# Substitutions in a nanobody against a DUF3225 domain-containing protein

The target was a DUF3225 domain-containing protein: MEEFDRASVEAEIRAEFEAYEAALGANDVERLTGFFWEDPRAARLSPGGGLYGHDQIAGFRKARDVSDIARELSEVRITAFSADFGTATCEYRRLGSGRRGAQSQVWMRRPEGWRIVSAHVSLDA

The starting nanobody, numbered sequentially along its chain, was: QLQLVESGGGLVQAGGSMRLSCAASRNLGDYVNGWHRQAPGKQRELVAKILAIITEYADSVKGRFTISRDNTKNTVYLQMNSLKVEDTAVYYCAAIEGDSGDEYWGQGTQVTVSS

All structures here were computed models of target and binder together, and all outcomes were predictions rather than measurements.

## CDR1 and the start of CDR3

The first variant combined V32I in CDR1 with I96K in CDR3. In the starting design, which served as the initial reference, binder V32 only grazed target G48, while binder I96 rested against that same loop glycine. Versus the reference, the pair was predicted to bind far worse.

No reliable bound arrangement emerged. Placing a charged lysine at a nonpolar contact could have been costly, but this variant alone could not separate the two substitutions. Neither was kept.

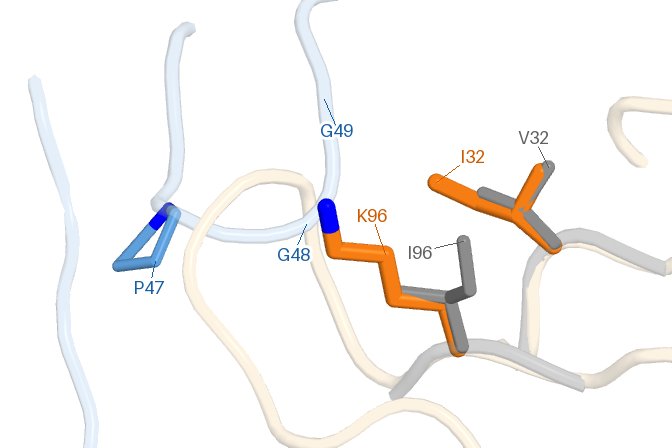
V32I and I96K are overlaid on the earlier pose near target P47, G48 and G49, with old side chains gray, new ones orange and target residues blue. Each close-up shows one of several predicted models, with close polar atoms joined by dashes; the text goes by what most predictions agree on, which may be fewer bonds.

The next variant paired D30W with E97W. Binder D30 had hydrogen-bonded to the backbone of target D65, close to that residue's negative charge, and binder E97 had formed a salt bridge with target R99. Carrying both tryptophans, the binder was predicted to bind far worse than the reference.

The complex could not be modeled with confidence. Two polar interactions had been traded for bulky rings, and either exchange might have been responsible. Both were dropped.

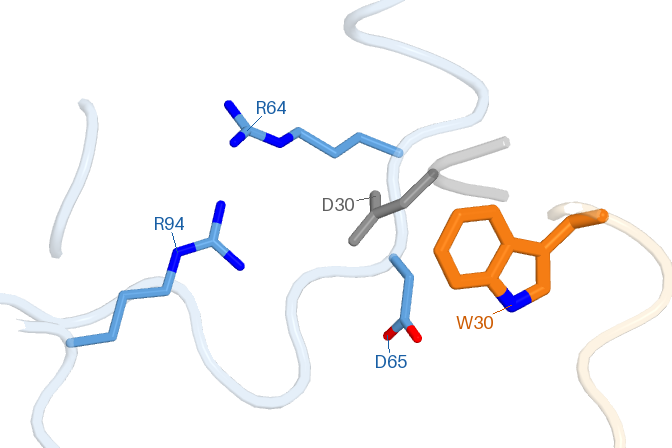
D30W is overlaid on the earlier pose beside target R64, D65 and R94.

G29Y and E97Y followed. Binder G29 had lain at the fringe of target A63, R64 and D65, while binder E97 had paired with target R99. With the two tyrosines introduced, the prediction was much looser binding.

The model again gave no dependable placement. Crowding where glycine had needed almost no room was one plausible cause, and loss of the salt bridge was another. The starting design remained the reference.

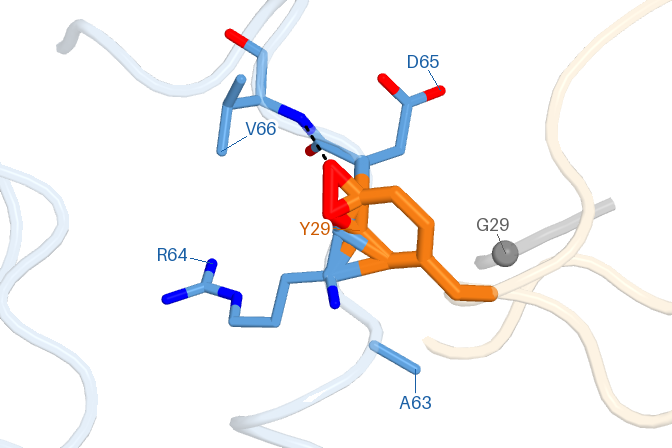
G29Y is shown with target A63, R64, D65 and V66.

## The rim near target A125, D65 and G48

D102Q replaced an acid in CDR3 with a longer, neutral amide. Binder D102 had made only glancing contact with target R99 and A125. Versus the reference, D102Q was predicted to bind better.

The glutamine brushed the same two residues just as lightly, so the contacts did not explain the gain. Removing a charge from an acidic loop may have eased repulsion within the binder. This variant became the reference.

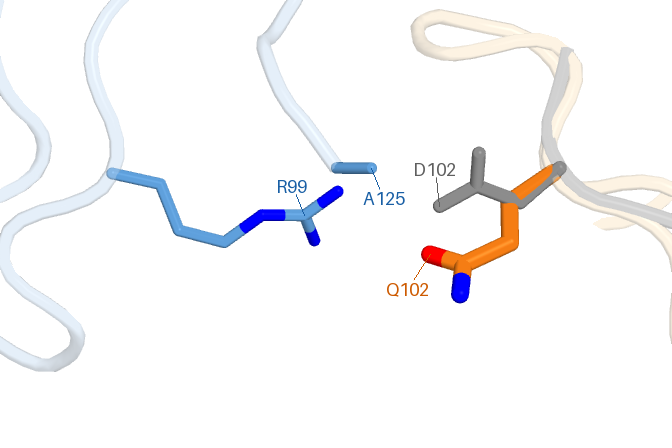
D102Q is shown near target R99 and A125.

D30N exchanged another acid for an amide, this time of nearly the same shape. In the new reference, binder D30 lay against target D65 and hydrogen-bonded to its backbone, with the two negative charges close together. Carrying D30N, the binder was expected to bind about as well as the reference.

Asparagine preserved both the hydrogen bond and the packing. Since removing the charge made little difference, the repulsion was probably minor. The reference kept D30.

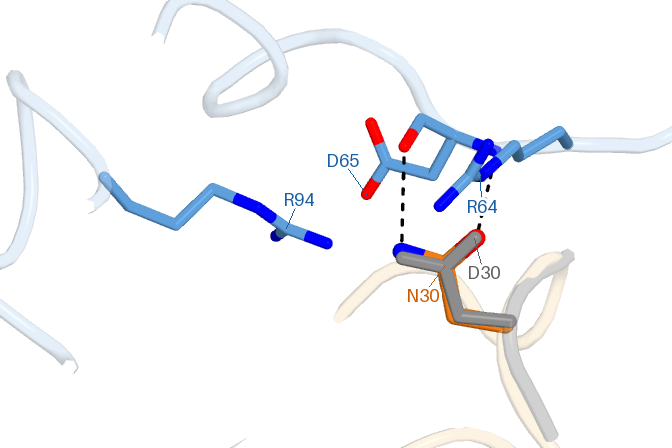
D30N is shown beside target R64, D65 and R94.

V32I was then tried alone, adding one carbon to a binder side chain that had scarcely reached target G48. With this substitution, predicted binding held about steady.

Isoleucine skimmed target G48 and G49 without settling against either, and it was not carried forward. Its neutrality suggested that I96K had caused the trouble in the first variant, although the two backgrounds differed at binder position 102.

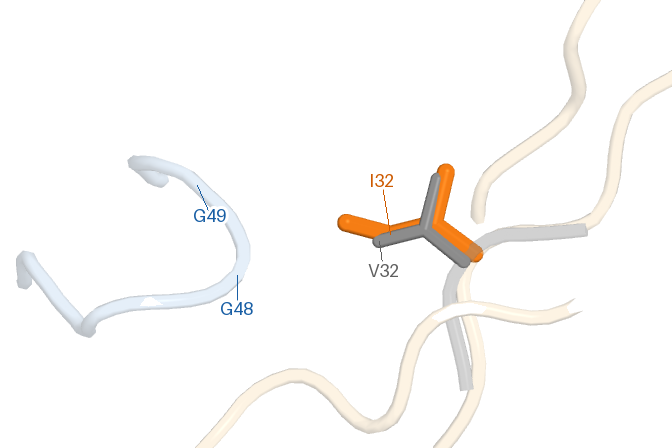
V32I is shown next to target G48 and G49.

Q102W put a large aromatic ring where the binder's glutamine had lightly touched target R99 and A125. Versus the reference, Q102W was predicted to bind far worse.

There was no trustworthy complex to inspect. The ring may have been too bulky for this edge, or may have altered the shape of CDR3. Sparse contacts evidently did not mean that a position would accept any side chain, and Q102 stayed.

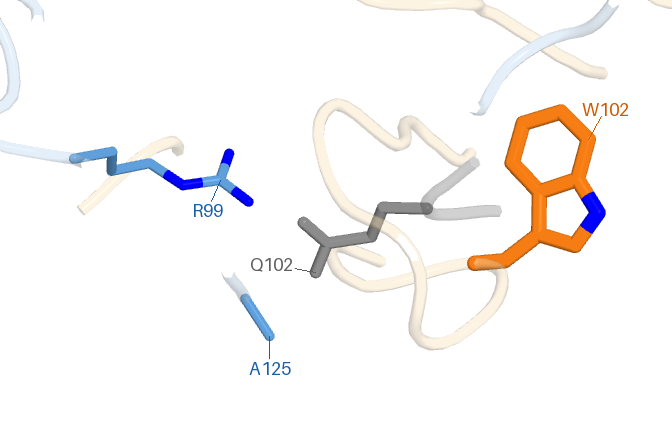
Q102W is shown with target R99 and A125.

Another variant joined D30Q to Q102D, which restored the original aspartate. Binder D30 had held target D65 through packing and a hydrogen bond to its backbone, while binder Q102 had grazed target R99 and A125. Carrying both substitutions, the binder was predicted to bind far worse than the reference.

Its position on the target became uncertain. The starting design had formed an interface with D102, so suspicion fell mainly on D30Q, whose extra carbon may have misplaced the hydrogen-bonding group. The reference was unchanged.

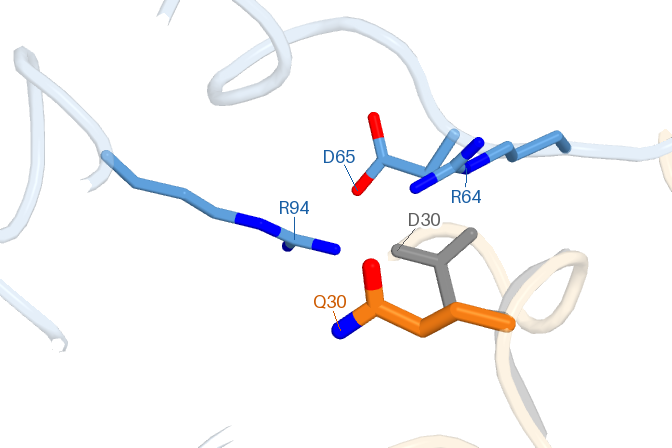
D30Q is shown near target R64, D65 and R94.

## The CDR3 tip and the target's arginine cluster

D99E and S100T each added a carbon at the tip of CDR3. Binder D99 had formed salt bridges with target R44, R64 and R94, and had met target L123 through packing and a hydrogen bond between backbones. Binder S100 had only skirted target P47, R99 and L123 through A125. With the pair introduced, the prediction was looser binding.

Binder E99 retained the salt bridges and backbone bond but leaned on target V121, while binder T100 packed against target L123 and A125. Binder G98 lost its backbone hydrogen bond to target S46. The added bulk may have shifted the loop, though neither substitution could be singled out. Both were discarded.

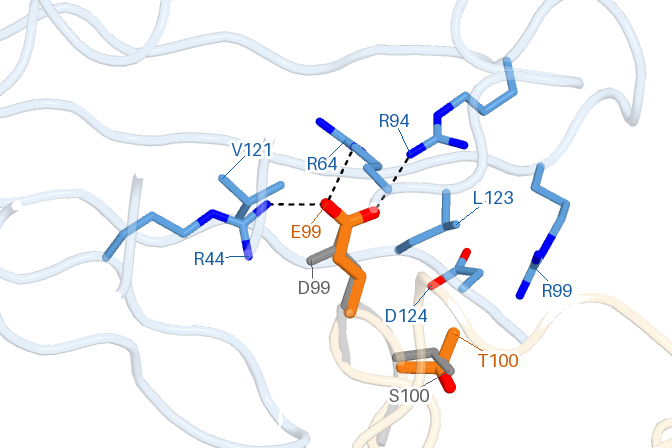
D99E and S100T are shown among target R44, R64, R94, V121 and L123.

D99Q placed a neutral amide where the binder's aspartate had engaged target R44, R64 and R94. Versus the reference, D99Q was predicted to bind worse.

Glutamine hydrogen-bonded to target Y92 and R94, touched target V121 and kept the backbone bond to target L123. The salt bridges disappeared, as did the bond from binder G98 to target S46. Neutral hydrogen bonds were probably a poor replacement for a negative charge among so many arginines, and D99 was retained.

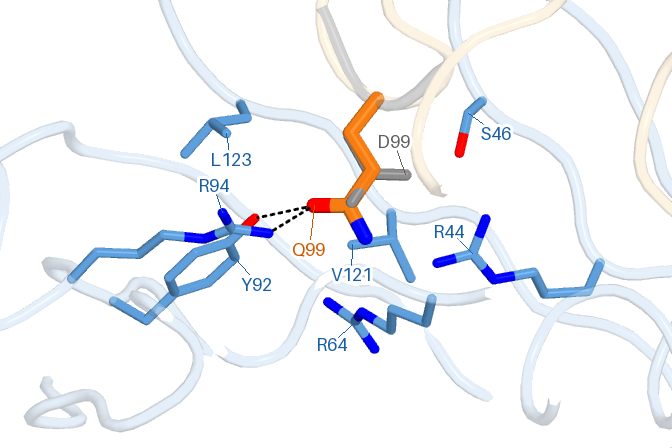
D99Q is shown with target R44, S46, R64, Y92, R94, V121 and L123.

D30N returned alongside G98S. Binder D30 had packed against target D65 and bonded to its backbone, while the backbone of binder G98 had hydrogen-bonded to target S46 and G48. Carrying this pair, the binder was predicted to bind better than the reference.

Those interactions all persisted, and binder S98 now reached target F60. In CDR2, binder I53 also came to rest on target D55. Because D30N alone had been neutral, the serine was the likely source of the gain, perhaps by filling space that glycine left empty. Both substitutions entered the new reference, joining D102Q.

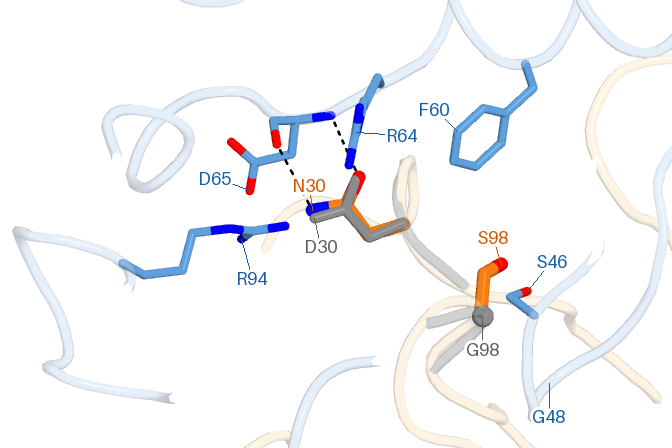
G98S and D30N are shown with target S46, G48, F60, R64, D65 and R94.

D99P replaced the binder aspartate that had bridged the target's arginines and bonded to the backbone of target L123. With proline introduced, the prediction was much looser binding.

No convincing bound structure resulted. Proline lacks both a charge and a backbone amide hydrogen, and its ring restricts the chain, so it could have disrupted the salt bridges and the backbone pairing together. It was not kept.

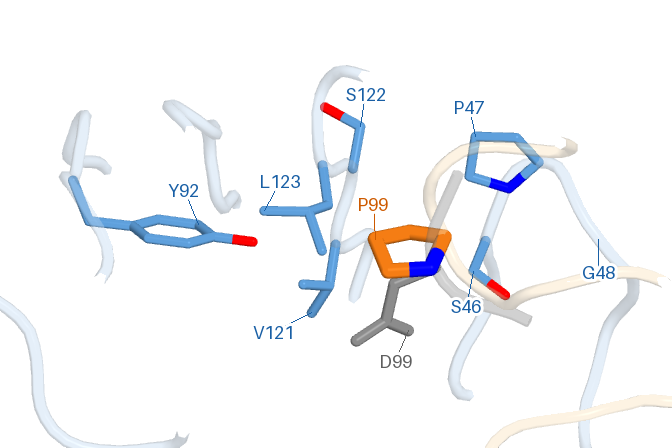
D99P is overlaid on the earlier pose near target S46, P47, G48, Y92, V121, S122 and L123.

I53R and D99R added two positive side chains to the binder. Its I53 had lain against D55 and Q56 on a target helix, and its D99 had faced target R44, R64 and R94. Versus the reference, the pair was predicted to bind far worse.

The binder could not be placed reliably. Repulsion between the new arginine at position 99 and the target's cluster was a reasonable explanation, but the effect of I53R remained unknown. Both were set aside.

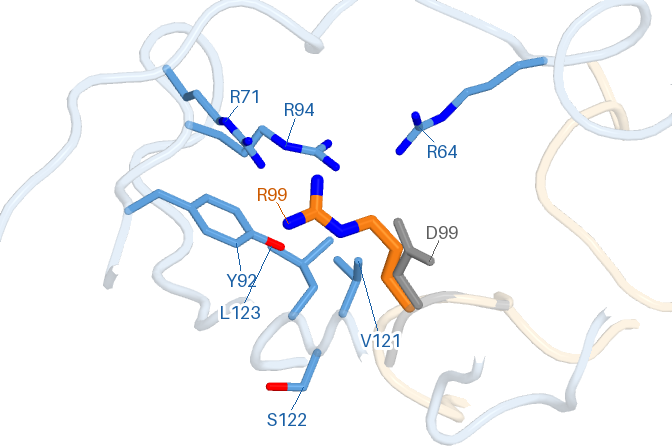
D99R is overlaid on the earlier pose among target R64, R71, Y92, R94 and L123.

## The flanks at target D65 and R99

N30W put tryptophan where the binder's asparagine had nestled against target D65 and hydrogen-bonded to its backbone. Carrying N30W, the binder was expected to bind worse than the reference.

The ring spread across target F60, D65 and I69, and binder S98 gained a hydrogen bond to target S46, but the bond to target D65 was gone. Broader contact apparently did not make up for losing a short, well-placed polar group. N30 stayed.

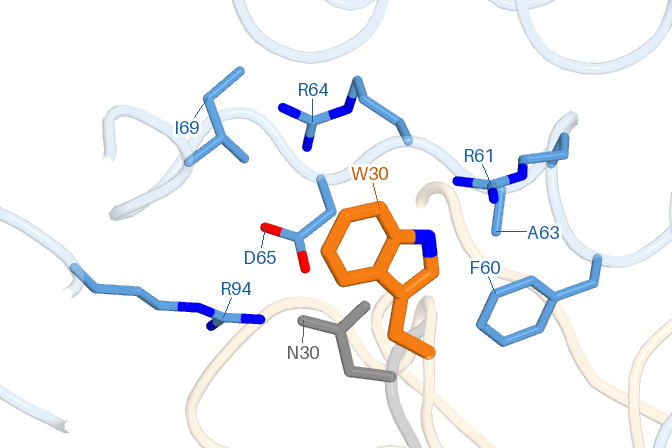
N30W is shown with target F60, R61, A63, R64, D65, I69 and R94.

E97Y was next tested alone, replacing the binder glutamate that had formed a salt bridge with target R99. With tyrosine there, modeled binding was much looser.

The new side chain hydrogen-bonded to target R94 and lay against target L123, and binder S98 gained a hydrogen bond to target S46. The salt bridge was probably worth more than these additions, a reading consistent with both earlier variants that put an aromatic residue at this position. The reference kept E97.

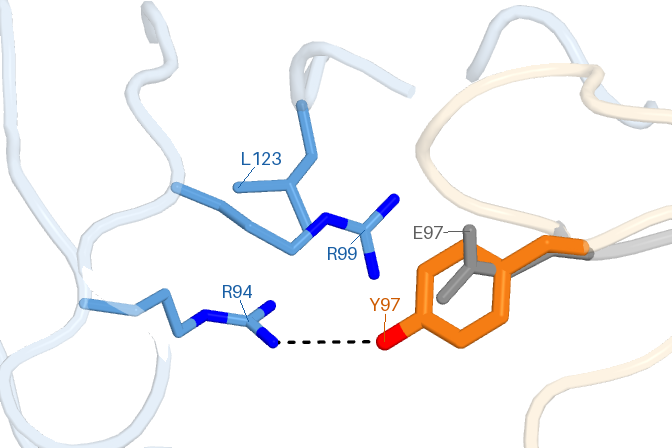
E97Y is shown beside target R94, R99 and L123.

N27Y and G29W brought two aromatic rings into CDR1. Binder N27 had rested on target D65, and binder G29 had been in faint contact with target F60, A63, R64 and D65. Versus the reference, the pair was predicted to bind far worse.

Binder W29 packed against target A63, which binder Y27 only brushed. In CDR2, A52 and I53 lost their packing against target G59 and D55, respectively. This suggested that the added bulk had levered the binder away from the helix, though the share of each ring was unclear. Neither was retained.

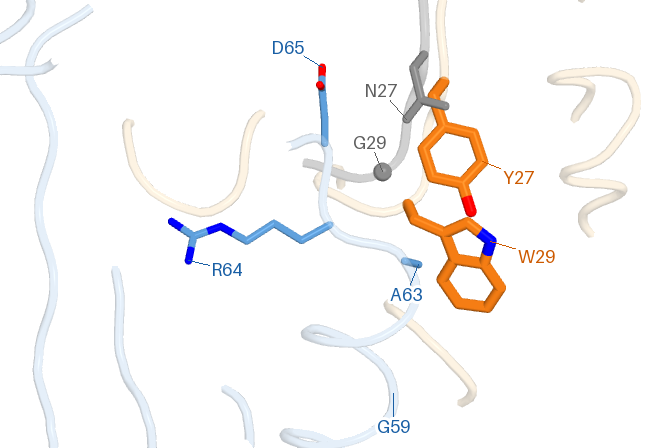
G29W and N27Y are shown near target G59, A63, R64 and D65.

## CDR3 around target S46

D99E was now tried alone, lengthening the binder acid that had contacted target R44, R64, R94 and L123. Carrying D99E, the binder was predicted to bind much like the reference.

Glutamate kept the salt bridges and the backbone bond to target L123. Packing against that leucine was lost, as was the backbone bond from binder S98 to target S46. Charge therefore seemed to matter more than length. The earlier decline with D99E and S100T may have involved the threonine, although the background had since changed. D99 remained in place.

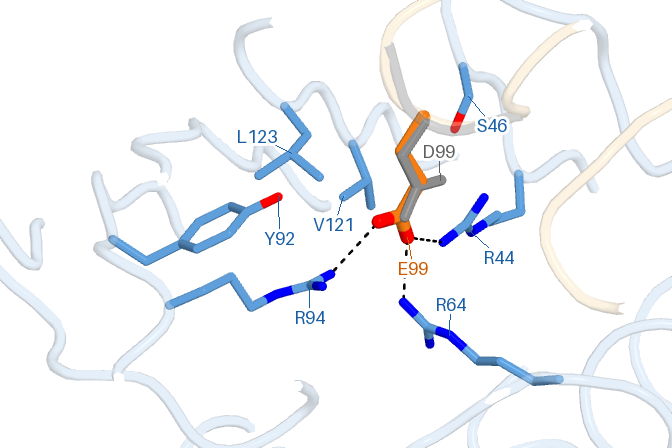
D99E is shown among target R44, S46, R64, Y92, R94, V121 and L123.

S98L exchanged a small polar side chain for a larger hydrophobic one. Binder S98 had touched target F60 while its backbone hydrogen-bonded to target S46 and G48. With leucine introduced, the prediction was tighter binding.

Both backbone bonds survived, and the leucine packed against target G49, L51 and F60. It probably filled a nonpolar recess more completely than glycine or serine had, without disturbing the neighboring salt bridges. This variant became the reference.

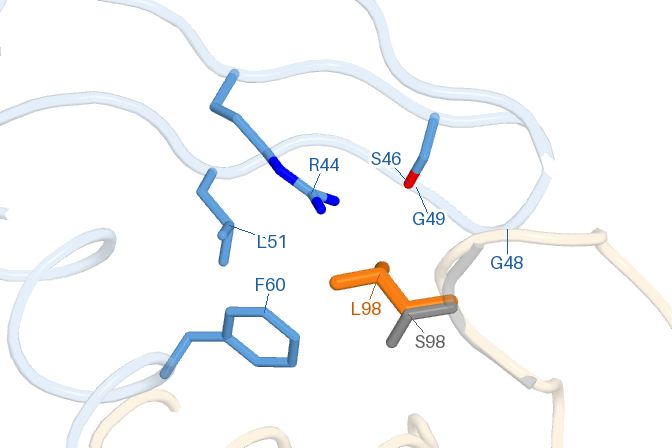
S98L is shown with target R44, S46, G48, G49, L51 and F60.

## The interface as a whole

The best design overall differed from the start by D30N, G98L and D102Q, and it was predicted to bind far better than the starting nanobody.

Its sequence was: QLQLVESGGGLVQAGGSMRLSCAASRNLGNYVNGWHRQAPGKQRELVAKILAIITEYADSVKGRFTISRDNTKNTVYLQMNSLKVEDTAVYYCAAIELDSGQEYWGQGTQVTVSS

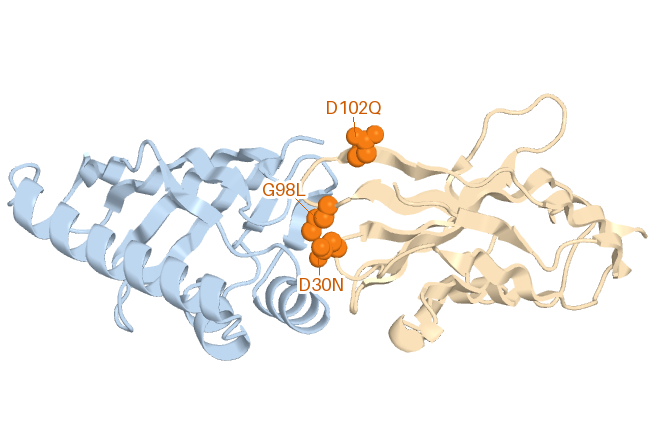
The final complex is shown with the target pale blue, the binder pale orange and the side chains that differ from the start as orange spheres.

The predictions favored a CDR3 with a hydrophobic residue between two acids. Binder E97 paired with target R99, binder L98 lay against target G49, L51 and F60, and either aspartate or glutamate at binder position 99 engaged target R44, R64 and R94. The loop's backbone added hydrogen bonds to target S46, G48 and L123.

Around that core, the models preferred aspartate or asparagine at binder position 30, bonded to the backbone of target D65, and glutamine over aspartate or tryptophan at position 102. Binder residues 51 to 54 supplied nonpolar packing against target L51, D55, Q56 and G59, though none was tested alone.

The predictions argued against removing either central acid, placing proline or arginine at binder position 99 and, less certainly, putting lysine at position 96. Every variant that added an aromatic ring to CDR1 or CDR3 was predicted to bind more weakly, even when the ring made new contacts.